The binder covers a surface of strands and flanking helices on its target, a ParE-like toxin domain-containing protein from the Parcubacteria group. It is a minibinder of 94 residues that lays its third and fourth helices on this surface, while the loop between them runs along the target's first strand.

Target sequence: MISSTTEKFELLFSKLPPHVQKSARRNLFMWMNNPSHPSLLFKKPFAGKPFWSIRITKGYRAIGYLKSDQMFWFWIGNHDDYERFLAKL

Starting binder sequence: NNMSKREKIDLLMRLNLSRSASEEVRELYRRQLESVSRRELQRRIDALYDARRVIRAVMEEAEGGGSGRRASEYEISSEFAAEIQLEALREARQ

Modelled complex:
């Protein structure tokens, strides 16, 4: 599976605690090699929209746009911010 | 469209990598692109343009309609993912 990131994703990533950054790199790598790995919790938060999420740690999530077997990661943040972001979609 | 496979690869390299991308990143990315068909390269180009449009629209809606968002925030790059792959390769060789 192919991954790309937006500048916004990279900005959000840069603000995360170092241990979360390490987990994000690990889980993005895992997703690229095995998106079905159960620890990722790879899922669509909304039916009918091409947005997918993965778990980074217990308290963090990443969101991407999936098109033609390519993932475009555009958001990462803590669980509370994730819920607020989803409520706005 | 009338672009050759080489022209499609060159386009993706330009769109997805910054001018400062390392030679290792460039080599990894080019090698990955050379392994796929001209048709698949076109699908990737189309997906990239579509993703820029869709993500911009979604993020502008979710963050409110306020001005001041830089268009560059939605620029897409493969460098971050390529660096992750390179780091994993270096660790495996250790």
């Amino acid at each position: 599976m192919i991954s790309s990131t937006t500048e916004k994703f990279e900005l959000l990533f840069s603000k995360l605690p170092p241990h979360v950054q390490k987990s994000a790199r690990r889980n993005l790598f895992m997703w690229m090699n095995n998106p079905s790995h159960p620890s990722l919790l790879f899922k669509k938060p909304f039916a009918g929209k091409p947005f997918w999420s993965i778990r980074i740690t217990k308290g963090y999530r990443a969101i991407g746009y999936l098109k033609s077997d390519q993932m475009f990661w555009f958001w990462i943040g803590n669980h509370d911010d994730y819920e607020r972001f989803l409520a706005k979609l | 469209n009338n672009m050759s496979k080489r022209e499609k690869i060159d386009l993706l390299m330009r769109l997805n990598l910054s001018r400062s991308a390392s030679e290792e990143v460039r080599e990894l990315y080019r090698r990955q692109l050379e392994s796929v068909s001209r048709r698949e390269l076109q699908r990737r180009i189309d997906a990239l343009y579509d993703a820029r449009r869709v993500i911009r629209a979604v993020m502008e809606e979710a963050e409110g309609g306020g001005s001041g968002r830089r268009a560059s925030e939605y620029e897409i790059s493969s460098e971050f993912a390529a660096e992750i792959q390179l780091e994993a390769l270096r660790e495996a060789r250790q």

Every structure and outcome here is a model's prediction, and none has been checked by experiment. All substitutions are in the binder. Each mutant is made from, and compared with, the working design, meaning the best one so far.

## Mutant 1: S77R

Q: Is S77R predicted to give a stronger binder, a weaker binder or no change?

A: Essentially no change. This loop position keeps its backbone hydrogen bond to target T5, and arginine adds a salt bridge to target E7. An exposed ion pair may gain little over contact with water. The starting design stays.

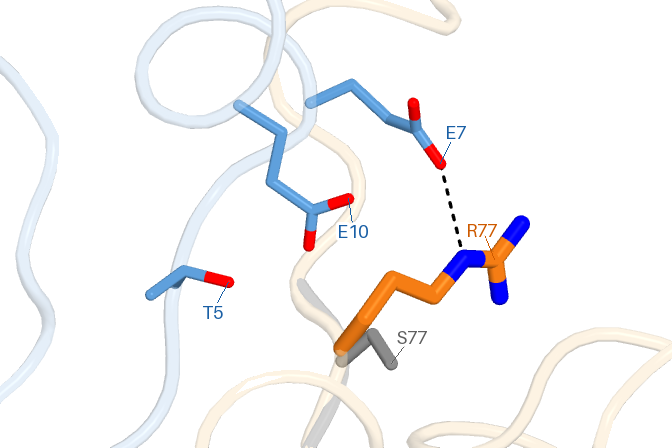
S77R near target T5, E7 and E10, with the old side chain in gray, the new one in orange and target residues in blue. The close-ups each come from a single predicted structure, whose polar contacts are dashed; the text counts only contacts that most of the models share.

## Mutant 2: I55V/Q85R

Q: True or false: I55V/Q85R changes predicted binding very little.

A: False; predicted binding deteriorates. In helix 3, isoleucine touches target T6, Y65 and F74, whereas the shorter valine reaches only F74. In helix 4, position 85 meets target M32 with either side chain. Lost hydrophobic packing is a plausible cause, though neither substitution is tested alone. Both are dropped.

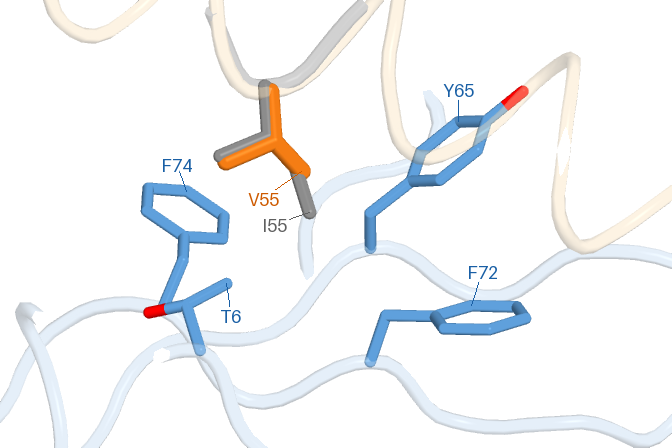
I55V with target T6, Y65, F72 and F74.

## Mutant 3: E73Y/I76L/S77G

Q: Suppose E73Y/I76L/S77G enters the loop. What happens to predicted binding?

A: It falls sharply. Y73 picks up target L11 and L76 picks up target T6, but the backbone hydrogen bonds from 73 to target E7 and from 77 to target T5 disappear. Binder S78 also loses its bond to target S4. Flexible glycine may help loosen the loop's pairing with the strand. None is kept.

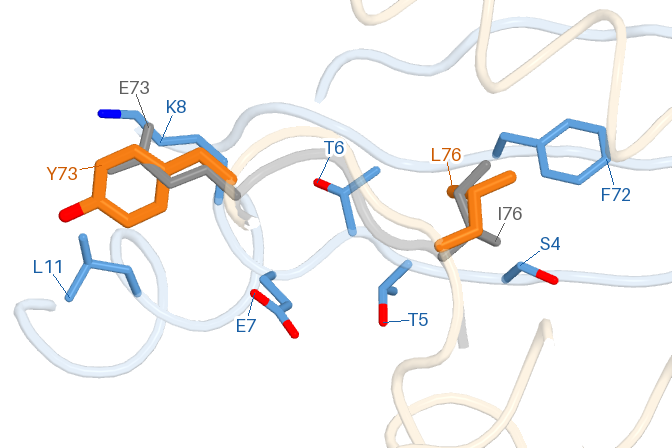
E73Y and I76L beside target T5, T6, E7, K8, L11 and F72.

## Mutant 4: A62V

Q: Where does A62V fall in the predictions: stronger, weaker or unchanged?

A: About unchanged. Alanine in helix 3 touches target F85, and valine also reaches target K88 and L89. There seems to be room for a larger side chain but little reward, and alanine stays.

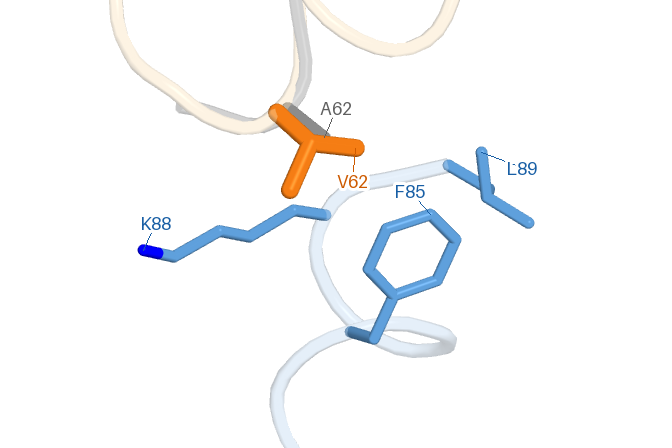
A62V with target F85, K88 and L89.

## Mutant 5: E75Y/S77E

Q: True or false: E75Y/S77E leaves computed binding much as it is.

A: False; computed binding weakens. Y75 rests against target E7, but binder positions 73 and 75 both lose their backbone hydrogen bonds to it. E77 still bonds to target T5 while bringing a negative charge close to target E10. Poorer pairing and repulsion could both contribute, and the pair is discarded.

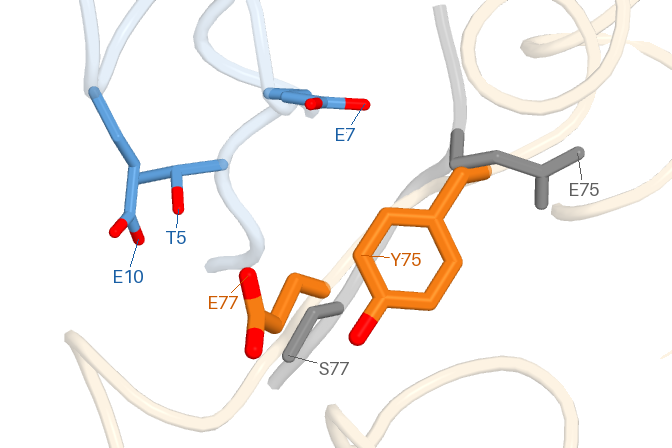
E75Y and S77E with target T5, E7 and E10.

## Mutant 6: E75V

Q: If E75V is introduced, what is binding expected to do?

A: It is expected to stay put. Valine, which suits an extended backbone, keeps the hydrogen bond to target E7 and adds packing against it, while binder E73 loses its own bond to E7. Removing this acid is apparently not enough to help, and the working design stands.

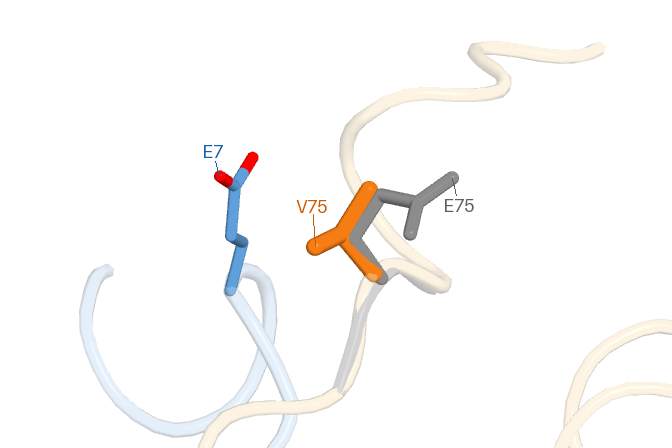
E75V beside target E7.

## Mutant 7: E75R

Q: Stronger binder, weaker binder or no change: which is predicted for E75R?

A: A stronger binder. The backbone hydrogen bond to target E7 persists and no new contact appears, so contacts alone do not explain the gain. Since neutral valine makes no difference, a positive charge near the acidic E7 is a likely reason. E75R enters the working design.

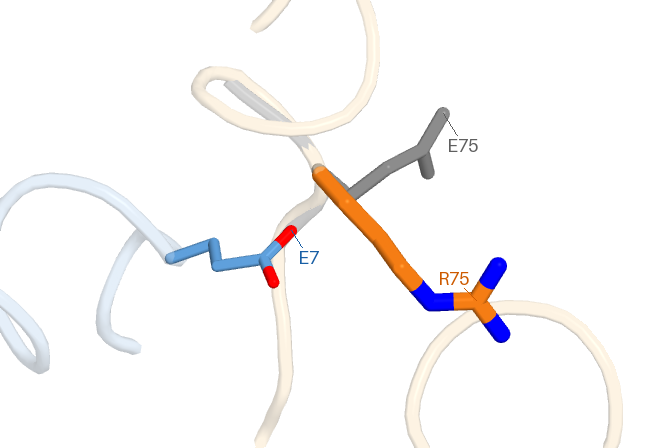
E75R beside target E7.

## Mutant 8: E63W/S77N

Q: True or false: E63W/S77N has little effect on modelled binding.

A: False; modelled binding worsens. Tryptophan in helix 3 trades a salt bridge with target K8 for packing against target F85. N77 keeps the backbone bond to target T5 and adds a hydrogen bond to target E10. The lost ion pair or the added bulk may be responsible, but the two substitutions cannot be separated. Neither is retained.

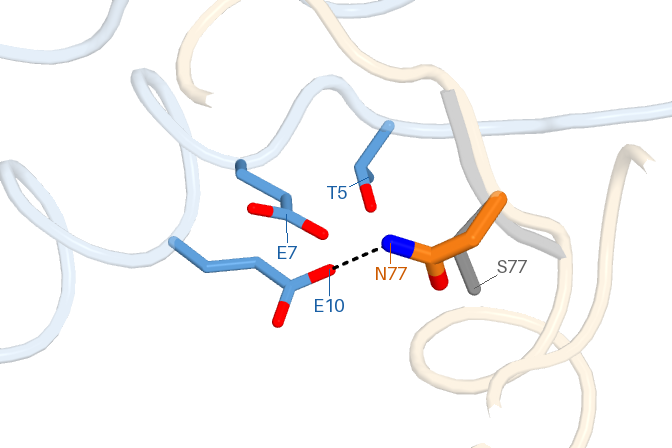
S77N with target T5, E7 and E10.

## Mutant 9: L48H/A81I

Q: What happens to predicted binding with L48H/A81I?

A: It increases. Position 48 in helix 3 only grazes target F72, before and after. In helix 4, A81 touches target S3 and M32, whereas isoleucine spans target S4, T5 and M32. Fuller packing between the target's strand and helix could explain the gain, although a contribution from H48 cannot be excluded. Both are carried forward.

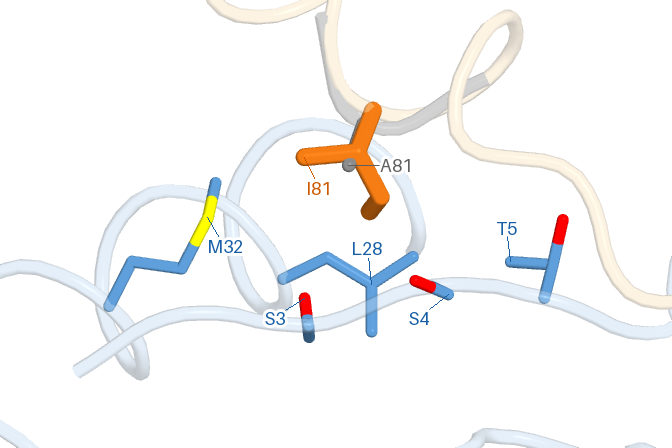
A81I among target S3, S4, T5, L28 and M32.

## Mutant 10: E73D/L89I

Q: Do the predictions class E73D/L89I as stronger, weaker or unchanged?

A: Roughly unchanged. Loop position 73 bonds to target K8 through its backbone, which the shorter aspartate does too. Binder position 89 in helix 4 makes no lasting target contact either way. Neither is adopted.

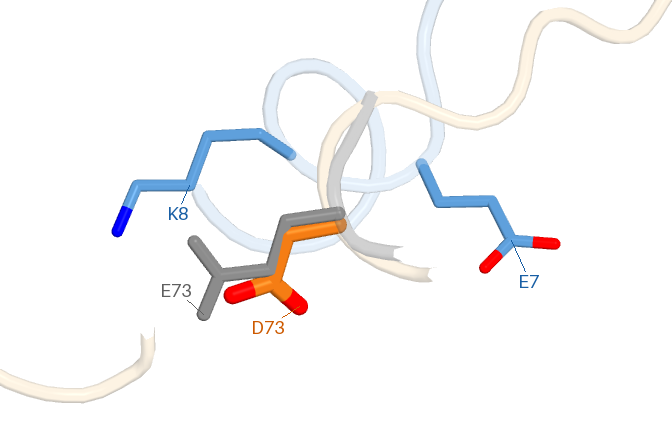
E73D near target E7 and K8.

## Mutant 11: V36A/D50E

Q: True or false: V36A/D50E hardly alters predicted binding.

A: True. Loop position 36 has no persistent target contact. In helix 3, glutamate preserves aspartate's hydrogen bond to target Y65 and salt bridge to target K67, adding some packing on K67. Either acid seems to fit, and the working design stays.

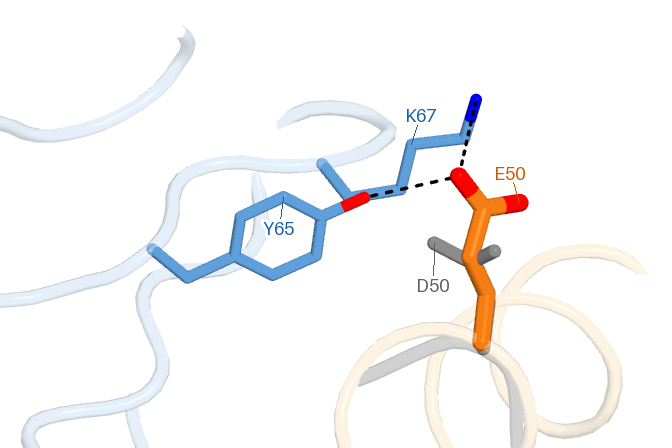
D50E with target Y65 and K67.

## Mutant 12: R75L/S77A

Q: Suppose the loop receives R75L/S77A. How does computed binding respond?

A: It decreases. Both backbone hydrogen bonds, to target E7 and T5, survive, as does packing on E7, so the contacts do not account for the loss. Giving up the positive charge at 75 would fit the earlier mutants, though losing the hydroxyl at 77 may also matter. Both are dropped.

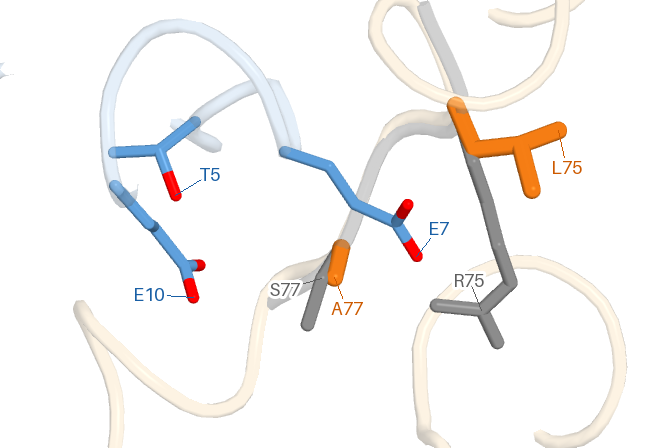
R75L and S77A with target T5, E7 and E10.

## Mutant 13: G65P/E73D/Y74F

Q: Is G65P/E73D/Y74F modelled as stronger, weaker or no different?

A: Scarcely different. Of these loop positions, 65 makes no regular target contact, 73 keeps its backbone bond to target K8, and 74 only brushes target T6 with or without its hydroxyl. These side chains seem peripheral, and none is taken up.

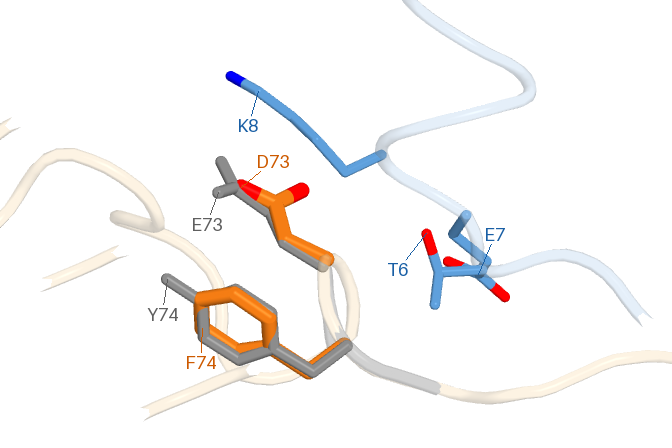
E73D and Y74F near target T6, E7 and K8.

## Mutant 14: E24D/D50E/E73D

Q: True or false: predicted binding barely moves with E24D/D50E/E73D.

A: True. Each swap exchanges one acid for another. Position 24 in helix 2 has no stable target contact, E50 still engages target Y65 and K67, and D73 still pairs with target K8. The working design is unchanged.

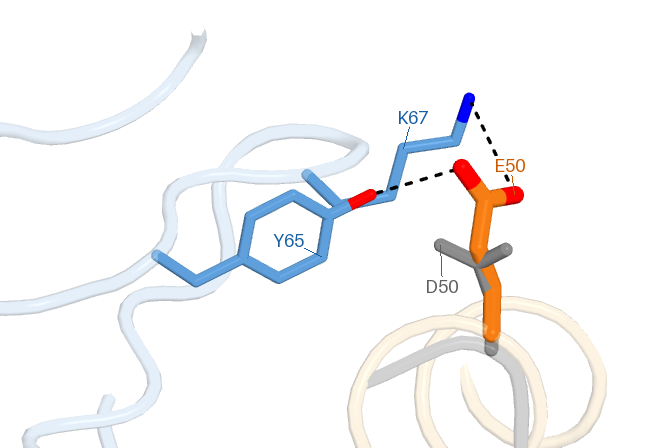
D50E beside target Y65 and K67.

## Mutant 15: S77R

Q: S77R is introduced again, now alongside binder R75, H48 and I81. What happens to predicted binding?

A: It holds about steady. Arginine again keeps the backbone bond to target T5 and adds a salt bridge to target E7. That bridge alone seems to be worth little, and serine stays.

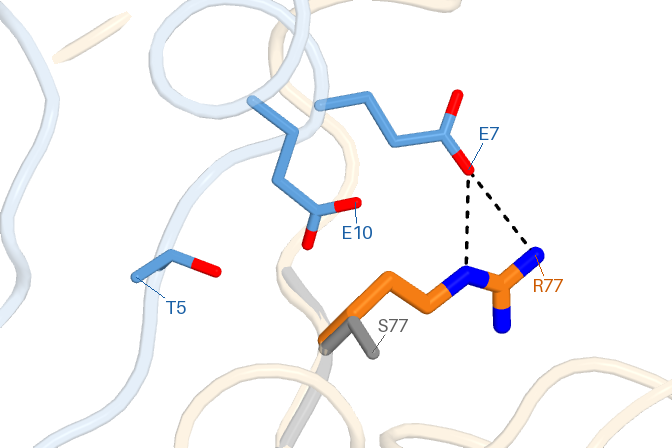
S77R with target T5, E7 and E10.

## Mutant 16: E40R/I84Y

Q: Should E40R/I84Y be expected to bind more strongly, more weakly or the same?

A: More weakly, in the prediction. R40 in helix 3 gains a salt bridge to target D69. In helix 4, Y84 keeps target R25 and F29 but loses L28. Nearby, binder I81 shifts from target S4 and T5 to S3, and binder A88 leaves target F29. The bulky ring may displace the helix, though it is not tested alone. The pair is discarded.

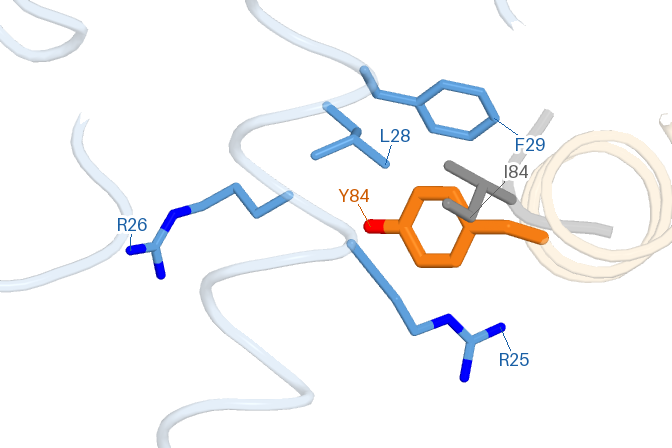
I84Y with target R25, R26, L28 and F29.

## Mutant 17: S78T/F80L/I84V

Q: True or false: S78T/F80L/I84V makes little difference to computed binding.

A: True. T78 in the loop gives up the hydrogen bond to target S4. In helix 4, L80 keeps target F9 and F13 but loses T5 and E10, while V84 keeps target R25 and F29 but loses L28. Binder I81 now reaches L28, which may compensate. Smaller hydrophobic residues seem tolerated here, but they are not carried forward.

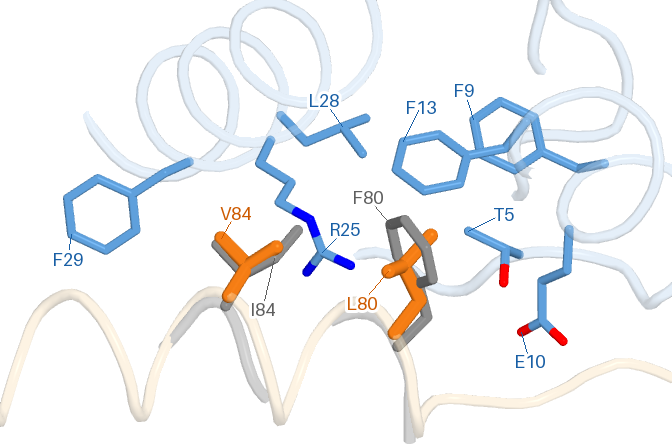
F80L and I84V among target F9, F13, R25, L28 and F29.

## Mutant 18: R69L/E73D/S77R

Q: If the loop takes R69L/E73D/S77R, what does predicted binding do?

A: It increases. Position 69 has no settled target contact before or after. D73 gives up its backbone bond to target K8, and binder S72 takes it over. R77 keeps its bond to target T5, lies against target E7 and forms a salt bridge with it. S77R alone and the earlier mutants containing E73D change little, so the gain may come from R69L or from a combined rearrangement of the loop. All three join the working design.

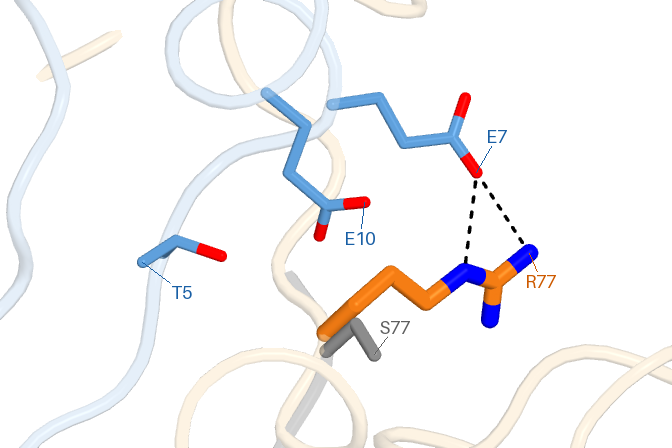
S77R near target T5, E7 and E10.

## Mutant 19: H48F/D50T/R77S

Q: Which is predicted for H48F/D50T/R77S: a stronger binder, a weaker binder or no change?

A: No appreciable change. F48, like histidine, only skims target F72. T50 loses the hydrogen bond to target Y65 and the salt bridge to target K67. S77 loses the bridge to target E7 but keeps the backbone bond to target T5. These ion pairs appear dispensable, at least in this combination. The working design stays.

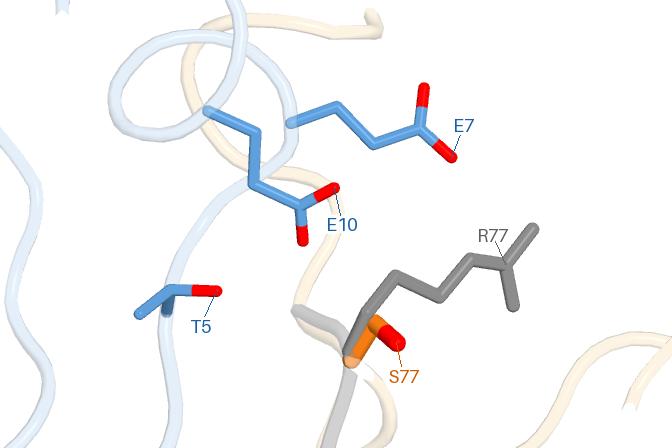
R77S with target T5, E7 and E10.

## What this target wants

The best design overall is mutant 18, which carries L48H/R69L/E73D/E75R/S77R/A81I. It is predicted to bind far better than the starting design, and its interface is modelled with confidence.

Final binder sequence: NNMSKREKIDLLMRLNLSRSASEEVRELYRRQLESVSRRELQRRIDAHYDARRVIRAVMEEAEGGGSGLRASDYRIRSEFIAEIQLEALREARQ

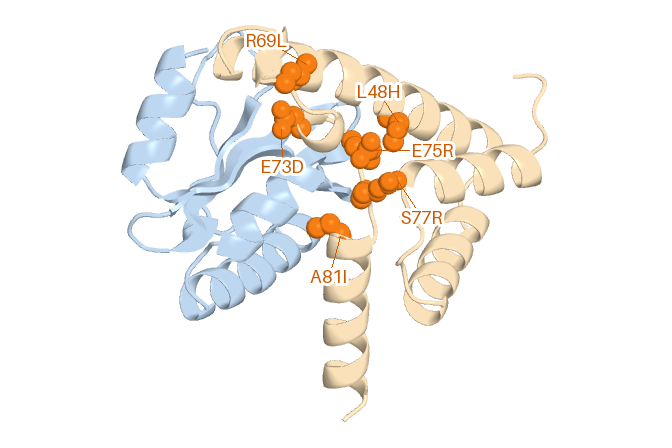
The final complex, with the target in pale blue, the binder in pale orange and side chains that differ from the start as orange spheres.

The predictions favor two hydrophobic helical faces joined by a loop that pairs with the target's first strand. In helix 3, binder A47, A51, V54, I55, V58, M59 and A62 cover target F51, Y65, F72, F74 and F85, and the models favor keeping isoleucine at 55. An acid at binder position 50 complements target Y65 and K67 but appears optional.

In helix 4, they favor nonpolar side chains at 80, 81, 84 and 88, facing target F9, F13, L28, F29 and M32. Isoleucine at 81 accompanies a predicted gain, and slightly smaller residues at 80 and 84 are tolerated together.

In the loop, they favor backbone hydrogen bonds to target T5, E7 and K8, with serine or arginine at 77. Arginine at 75, which forms a salt bridge with target E7 in the final model, is the only substitution predicted to help on its own.

The predictions disfavor disrupting that backbone pairing, placing an acid near target E10, and putting bulky aromatics at 63 or 84, although each warning comes from a mutant with several substitutions.